# Substitutions in a minibinder against phosphomevalonate kinase

The target is phosphomevalonate kinase isoform X1 from Nilaparvata lugens.

Target sequence: MERKSKPLVILLFSGKRKCGKDHITDLLLKRLMPENAAMVRLSAPIKHHWSRENNLDVEQLLGSGDYKENHRKAMVEWSEQIRAKDYGYFCRAAVRMIDDAHEKKIWIVSDTRRRTDLKWFRDNYDKNSIKTIRIVSSDDVRQKRGWTFVDGVDNAETECDLDSVEEWDMIFTNNNNEQEFEVQMSSLIEMCSL

Starting binder sequence: SIVKILQKIIIFILEQLEPLAILILKVVSKINKIEDSDDPDSEENKKKIKFLKKILIIIRIRQKIFRKLLEYVFKEKKKYQ

Structure prediction before any mutation:
């Protein structure tokens, strides 16, 4: 654990594929200004490792295009094998990727997927600094965004494990309502007030 | 409708709270930079920190007022739902 990294607020986001978590967390980072906040993507170390092992274009894997979809099932399977051996591997790797970590008082963890992801942050940082956010979009809205069920992905633990979690600090409903969206964005910013 | 009016008030209050939250982050960041500097205990830096802490108190008072107002309006809106 790095002694230099002492954030005052850690936001742990989760949500199903196509719920809008990348969009929401990107906008939040912009509003908090990047000098105050860091984006932490747990998927980034997965995609970097997968790219190196298969000589793939890491920038396309980090995107949201068809290239990423072709490799998604294999990445899910590999990531679960690693989590079985070291539940904190990806959380630890993602935190080590933060630029100027001790200057960033707010960490936005965009993509928690397993209960052990939440546990790792609670075990390694001040529990009072941690806020958990579940982003929810209806199936209808997700389908309009291009979501289709993919066997081995949408029924994997990386997508379903958090479904039984009952206590969230906030549920962010993202169903294409601009006014609801802005109210909830303002609430997220309020949660980051020191 | 009453619910619609109360919702507009909630939006207004959140619009006031957002810049206060950002300003608090900026002031806290400045204090932390001075405390992490080569000479945090100099008389000049002590005065800067004291001044910044006074500014922070003022901002937090305004924030607390808006938070209390937000709490009240949410309570009123809930009565009509």
């Amino acid at each position: 654990m790095e002694r230099k990294s002492k954030p005052l607020v850690i936001l742990l986001f989760s949500g199903k594929r196509k719920c809008g978590k990348d969009h929401i967390t990107d906008l939040l980072l912009k509003r908090l200004m990047p000098e105050n906040a860091a984006m932490v993507r747990l998927s980034a170390p997965i995609k970097h490792h997968w790219s190196r092992e298969n000589n793939l274009d890491v920038e396309q894997l980090l995107g949201s295009g068809d290239y990423k979809e072709n490799h998604r099932k294999a990445m899910v399977e590999w990531s679960e094998q690693i989590r079985a051996k070291d539940y904190g591997y990806f959380c630890r790797a993602a935190v080590r990727m933060i630029d100027d970590a001790h200057e960033k008082k707010i960490w936005i963890v965009s993509d928690t997927r397993r209960r052990t992801d939440l546990k790792w942050f609670r075990d390694n940082y001040d529990k009072n600094s941690i806020k958990t956010i579940r982003i929810v979009s209806s199936d209808d809205v997700r389908q309009k965004r291009g979501w289709t069920f993919v066997d081995g992905v949408d029924n994997a633990e990386t997508e379903c494990d958090l479904d039984s979690v009952e206590e969230w600090d906030m549920i962010f409903t993202n169903n294409n309502n601009e006014q609801e969206f802005e109210v909830q964005m303002s609430s997220l910013i309020e949660m980051c007030s020191l | 409708s009453i619910v619609k009016i109360l919702q507009k008030i909630i939006i207004f209050i959140l619009e006031q709270l957002e810049p206060l939250a950002i300003l608090i982050l900026k002031v806290v960041s400045k204090i932390n930079k001075i405390e992490d500097s080569d000479d945090p205990d100099s008389e000049e830096n002590k005065k800067k920190i004291k001044f910044l802490k006074k500014i922070l108190i003022i901002i937090r008072i305004r924030q607390k007022i808006f938070r209390k107002l937000l709490e009240y309006v949410f309570k009123e809106k809930k009565k009509y739902q």

All structures and outcomes described here are computed predictions, and none has been measured in an experiment.

1. What does R67N, in the binder's second helix, do to the starting design? The variant ranks lower. Arg67 forms a salt bridge with the target's Glu190, whereas with Asn67 the binder has no reliably predicted position. Asparagine is neutral and much shorter, so it probably supplies neither the charge nor the reach that this glutamate calls for. The start remains the running best.

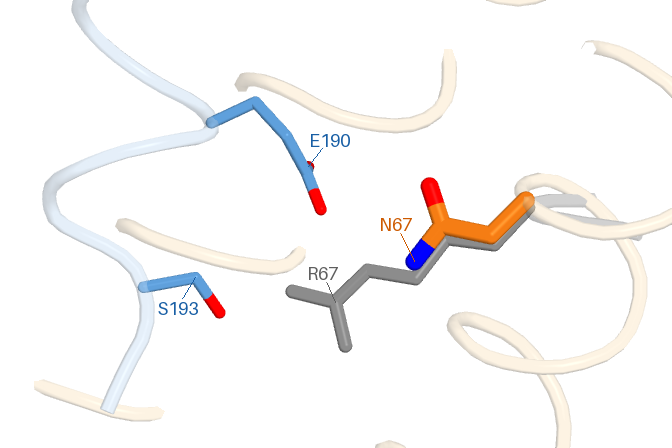
R67N overlaid on the earlier pose, with the old side chain in gray, the new one in orange, and target Glu190 and Ser193 in blue. In every panel, a dashed line is a polar contact in that particular model; only those that persist from model to model count as bonds in the text.

2. How does E18F fare in the first helix? It ranks lower than the start. Glu18 makes a salt bridge with target Arg31, hydrogen-bonds to target Ser186 and rests against target Ile189. Phenylalanine could offer nonpolar contact but neither polar interaction, which may be why the modelled complex becomes uncertain.

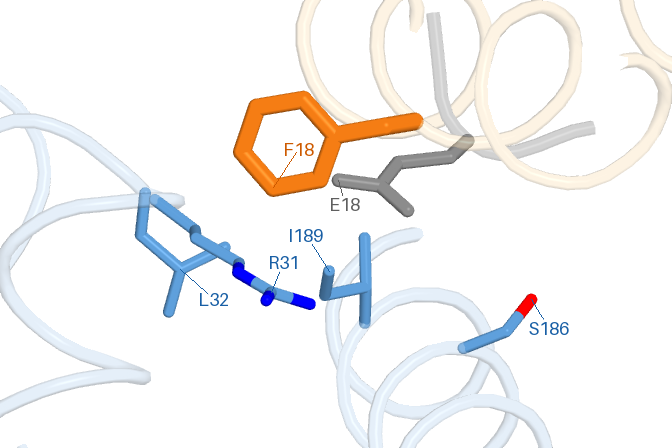
E18F beside target Arg31, Leu32, Ser186 and Ile189.

3. What comes of L25F, farther along that helix? The result is a lower rank. Leu25 lies against the target's Ile106 and Leu194, a hydrophobic patch formed by a strand and the end of the chain. The phenylalanine variant cannot be placed with confidence. Since both side chains are nonpolar, the ring's size or rigid shape is the likely difficulty.

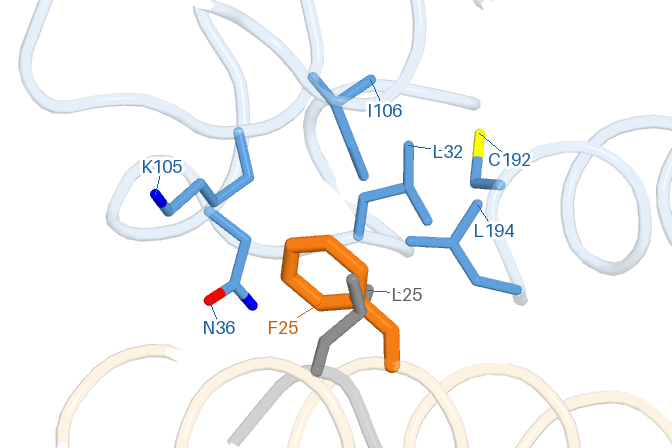
L25F among target Leu32, Ile106, Cys192 and Leu194.

4. And if the same position takes a charge, through L25R? This too ranks below the start. The contacts of Leu25 with target Ile106 and Leu194 give way to an unsettled prediction. Arginine is costly to remove from water without a polar partner, so it is plausibly a poor match for these aliphatic side chains.

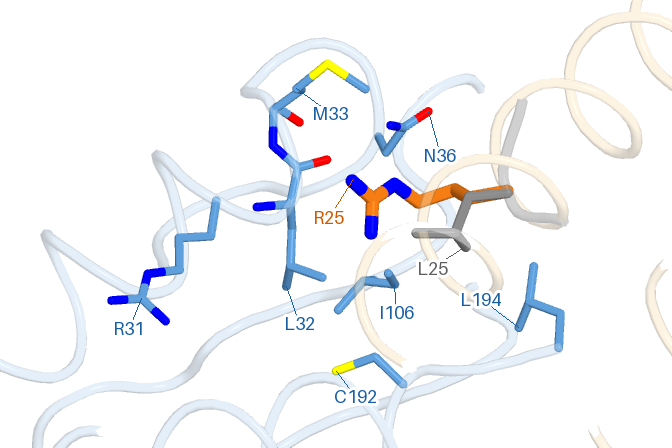
L25R overlaid on the earlier pose, near target Leu32, Met33, Ile106 and Leu194.

5. What happens when E18R reverses a charge on the first helix? The design ranks lower, and no dependable binding arrangement emerges. Where Glu18 pairs with the target's Arg31, the substitution would bring positive charges together. Repulsion may contribute, although the phenylalanine result suggests that losing the glutamate could be enough.

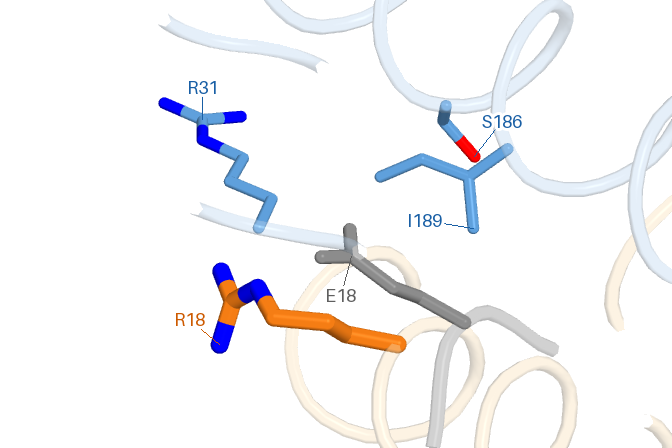
E18R with target Arg31, Ser186 and Ile189.

6. Where does L25Y leave the design? It ranks lower than the running best, with its placement in doubt. Tyrosine brings a ring and a hydroxyl to the spot where leucine meets target Ile106 and Leu194. Phenylalanine, arginine and tyrosine are all larger than leucine, so limited room is one explanation that covers all three.

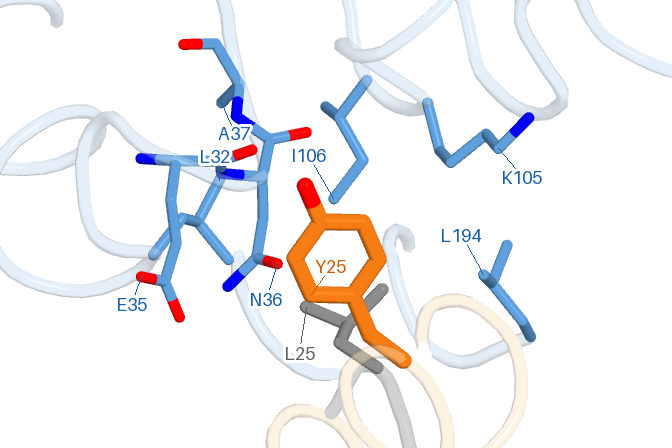
L25Y overlaid on the earlier pose, near target Leu32, Asn36, Ile106 and Leu194.

7. How does the second helix take R60W? The substitution lowers the rank. Arg60 donates a hydrogen bond to the backbone of target Leu194, and the tryptophan variant yields no trustworthy pose. A long, flexible side chain with a polar tip can presumably reach that backbone more easily than a bulky indole can.

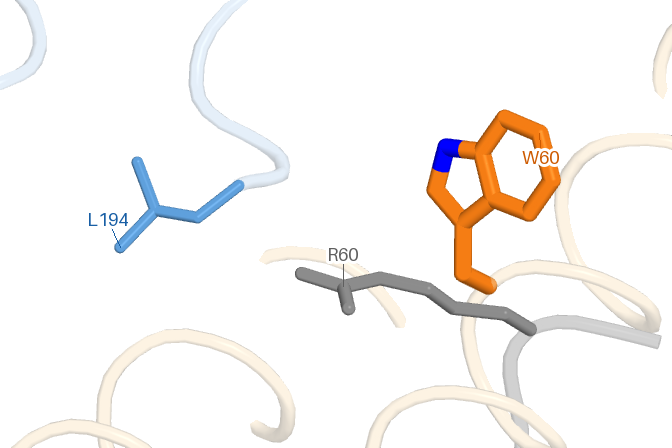
R60W overlaid on the earlier pose, next to target Leu194.

8. What is the effect of E18L, an aliphatic side chain in place of an acid? It ranks lower, so the start is still the running best. Leucine might suit target Ile189, but it cannot reproduce the bonds from Glu18 to target Arg31 and Ser186, and the binder's position is left unresolved. With aromatic, basic and aliphatic replacements all behind, the carboxylate appears to be what matters.

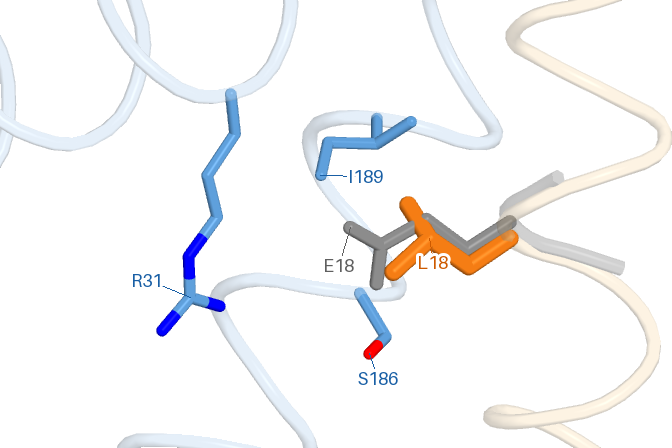
E18L alongside target Arg31, Ser186 and Ile189.

9. Does V28L, late in the first helix, change the ranking? It ranks about the same and is not carried forward. Val28 sits against target Leu194, while Leu28 only grazes target Leu8. Elsewhere, binder Leu25 loses its contact with target Leu194, and binder Arg67 adds packing against target Glu190. These changes may roughly cancel.

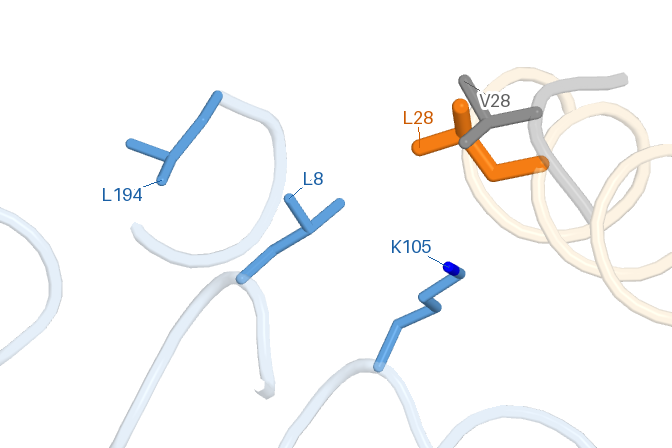
V28L near target Leu8, Lys105 and Leu194.

10. What follows from L17R, which puts a charge midway along the first helix? The design ranks far higher and becomes the running best. Leu17 merely leans on target Glu190, but Arg17 forms a salt bridge with it and a hydrogen bond to target Ser186. Giving this polar stretch of target helix a complementary partner is the likely benefit.

   The pose also shifts, which may contribute. Binder Ile10, Leu14 and Ala21 gain contact with target Gln179, Glu182 and Ile189, respectively. Binder Ile11 and Leu25 leave target Val183 and Leu194, and binder Glu18 gives up its hydrogen bond to target Ser186.

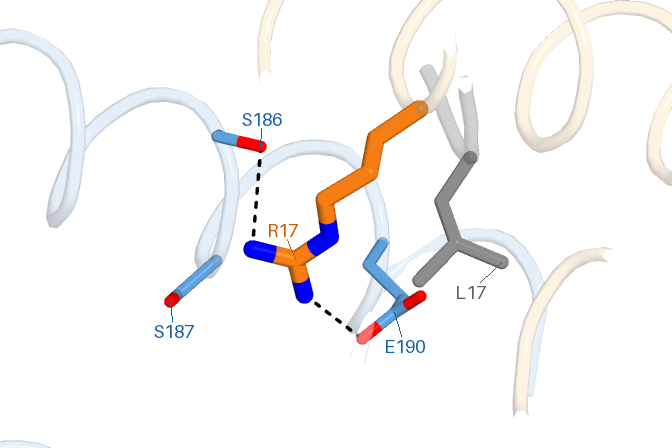
L17R facing target Ser186, Ser187 and Glu190.

11. With Arg17 now in place, how does E18Q compare? It ranks far lower than the running best. Here Glu18 lies against target Arg31 and Ile189 and keeps its salt bridge to the arginine. Glutamine has nearly the same shape but no charge, and the variant has no convincing predicted fit. This points to the charge pair as an important anchor.

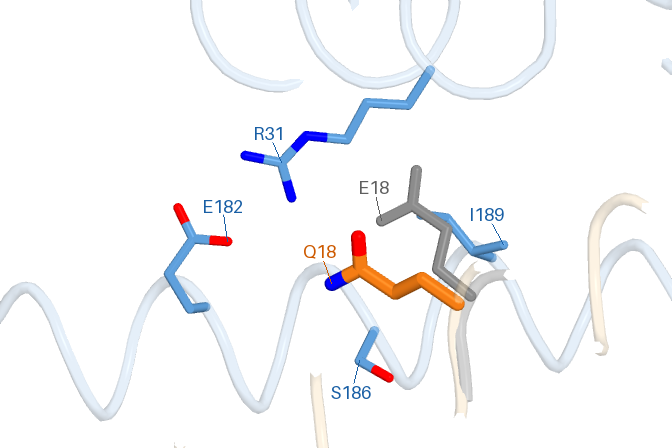
E18Q with target Arg31, Glu182, Ser186 and Ile189.

12. What does A21V do, one helical turn beyond binder Arg17? It ranks far higher and joins L17R in the new running best. Ala21 touches target Ile189, whereas Val21 also reaches target Glu190, Cys192 and Ser193. Its branched side chain probably fills space that alanine leaves open against the target helix.

   Around it, binder Arg17, Leu25 and Val28 gain packing with target Glu190, Asn36 and Lys105, respectively. Binder Ile10, Leu25 and Gln63 lose packing with target Gln179, Ser193 and Glu190, in the same order.

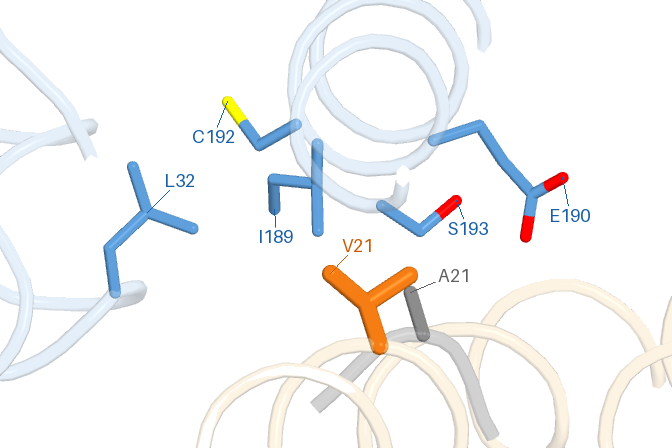
A21V among target Leu32, Ile189, Glu190, Cys192 and Ser193.

13. How does E18Q fare once Val21 is present too? It ranks lower and is set aside, though the drop is smaller than before. Gln18 stays against target Arg31 and Ile189 without the salt bridge, and binder Val28 loses contact with target Lys105. The packing around Val21 seems to help the pose survive, while the negative charge still counts.

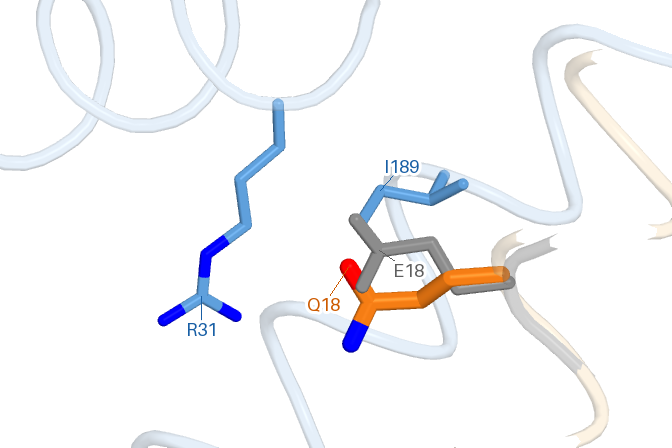
E18Q next to target Arg31 and Ile189.

14. What about R17Y, an aromatic side chain at position 17? The rank falls far below that of the running best. Arg17 hydrogen-bonds to target Ser186 and both packs and pairs its charge with target Glu190, while the tyrosine variant has no secure placement. Tyrosine can donate a hydrogen bond but, like the original leucine, lacks the positive charge that this site appears to favor.

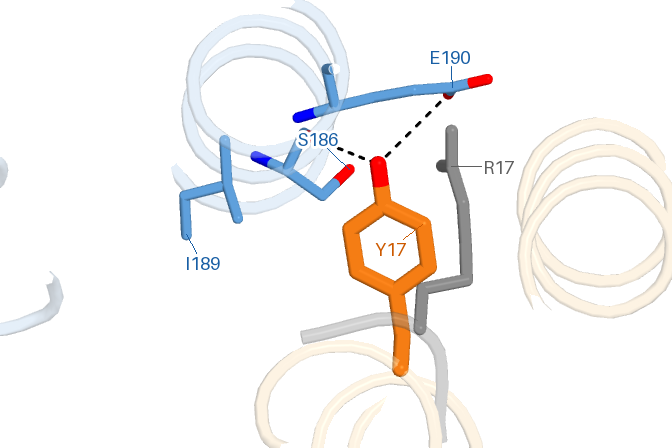
R17Y beside target Ser186, Ile189 and Glu190.

15. Does moving a side-chain branch with I22L matter? The ranking is essentially unchanged, and Ile22 stays. Either residue at this first-helix position rests against target Leu32. The two are equally large and both nonpolar, so this contact apparently tolerates a modest difference in shape.

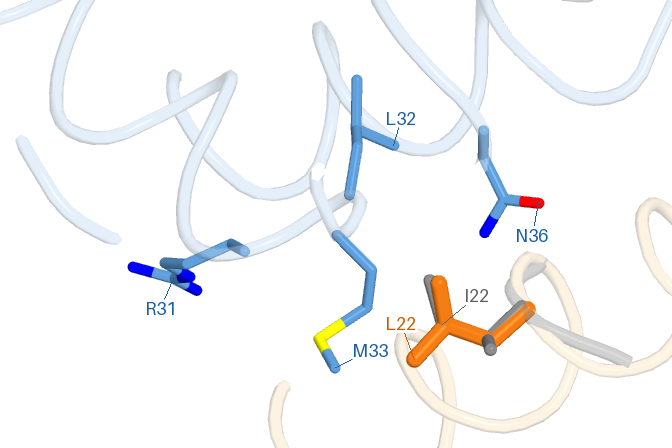
I22L near target Arg31, Leu32, Met33 and Asn36.

16. What happens when D36N removes a charge at the far end of the first helix? The variant ranks about level with the running best and is not kept. Binder Asp36 only brushes target Arg3, and the asparagine that replaces it has no consistent target contact. Unlike binder Glu18, this acid has no salt bridge to the target to lose, which probably explains the indifference.

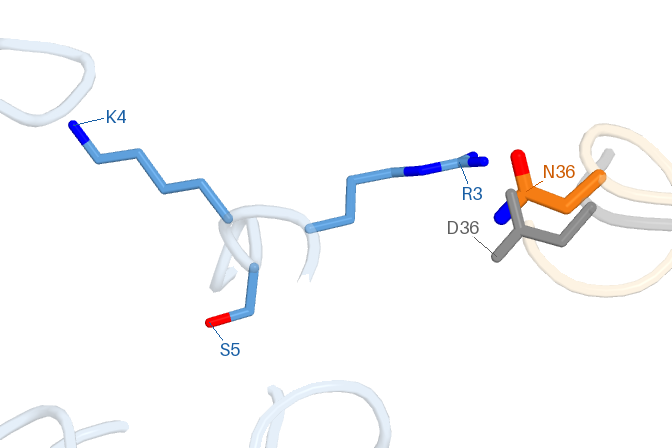
Binder substitution D36N with target Arg3, Lys4 and Ser5.

17. How does the design respond to Q63M in the second helix? It ranks far lower. Gln63 hydrogen-bonds to target Glu190 and Ser193, and with methionine the predicted complex is no longer reliable. Methionine is similar in length but cannot donate hydrogen bonds, suggesting that the amide's chemistry matters more than the space it fills.

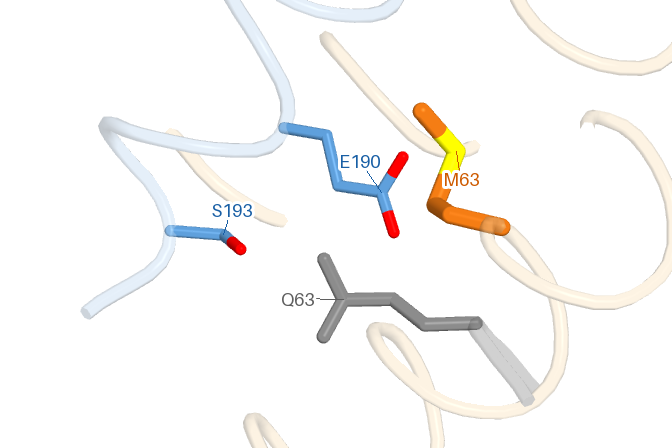
Q63M facing target Glu190 and Ser193.

18. What does S29L, a larger and nonpolar side chain on the first helix, bring? It ranks far lower, leaving the running best unchanged. Ser29 skims target Lys105, and Leu29 makes only glancing contact with target Asn36 and Lys105. Binder Ile24, Leu25 and Val28 gain packing against target Leu194, but Val28 parts from target Lys105 and binder Arg60 loses its hydrogen bond to the backbone of target Ser193. Those losses may matter, although the contacts do not clearly explain so large a drop.

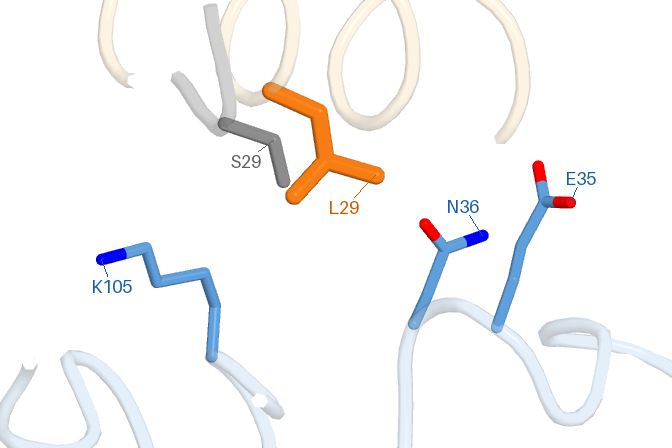
S29L near target Glu35, Asn36 and Lys105.

The best design overall carries L17R and A21V. It ranks far higher than the start, and its interface is predicted with confidence.

Final binder sequence: SIVKILQKIIIFILEQREPLVILILKVVSKINKIEDSDDPDSEENKKKIKFLKKILIIIRIRQKIFRKLLEYVFKEKKKYQ

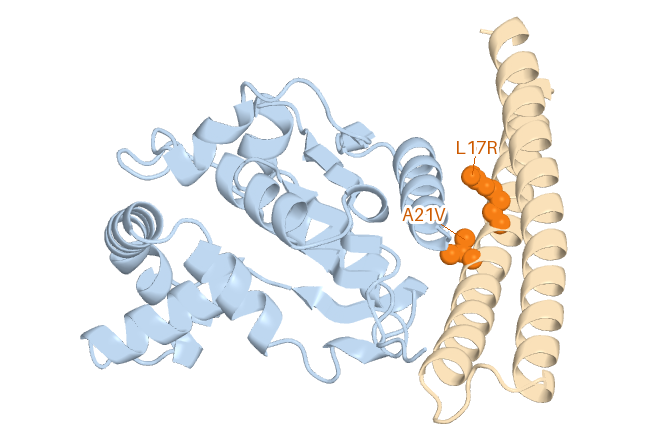
The whole final complex, with the target in pale blue, the binder in pale orange, and the side chains changed by L17R and A21V as orange spheres.

So what does this target want from a binder? The predictions favor polar partners for the target's Glu190 and its neighbors. Binder Arg17 and Arg67 form salt bridges with that glutamate, binder Gln63 hydrogen-bonds to it and to target Ser193, and binder Arg60 reaches the nearby target backbone. They also favor a negative charge at binder position 18, opposite target Arg31, where even glutamine ranks lower.

Beside these polar contacts, the predictions favor aliphatic side chains of moderate size on the binder: valine at 21 against the target helix from Ile189 to Ser193, isoleucine or leucine at 22 against target Leu32, and leucine at 25 against target Ile106. Binder positions 28 and 36 accept the conservative substitutions tried, without benefit. The changes to avoid, as far as these predictions go, are neutralizing or reversing the paired charges, replacing the hydrogen-bonding side chains at 60 and 63 with largely nonpolar ones, putting a ring or an arginine at 25, and enlarging Ser29 to leucine.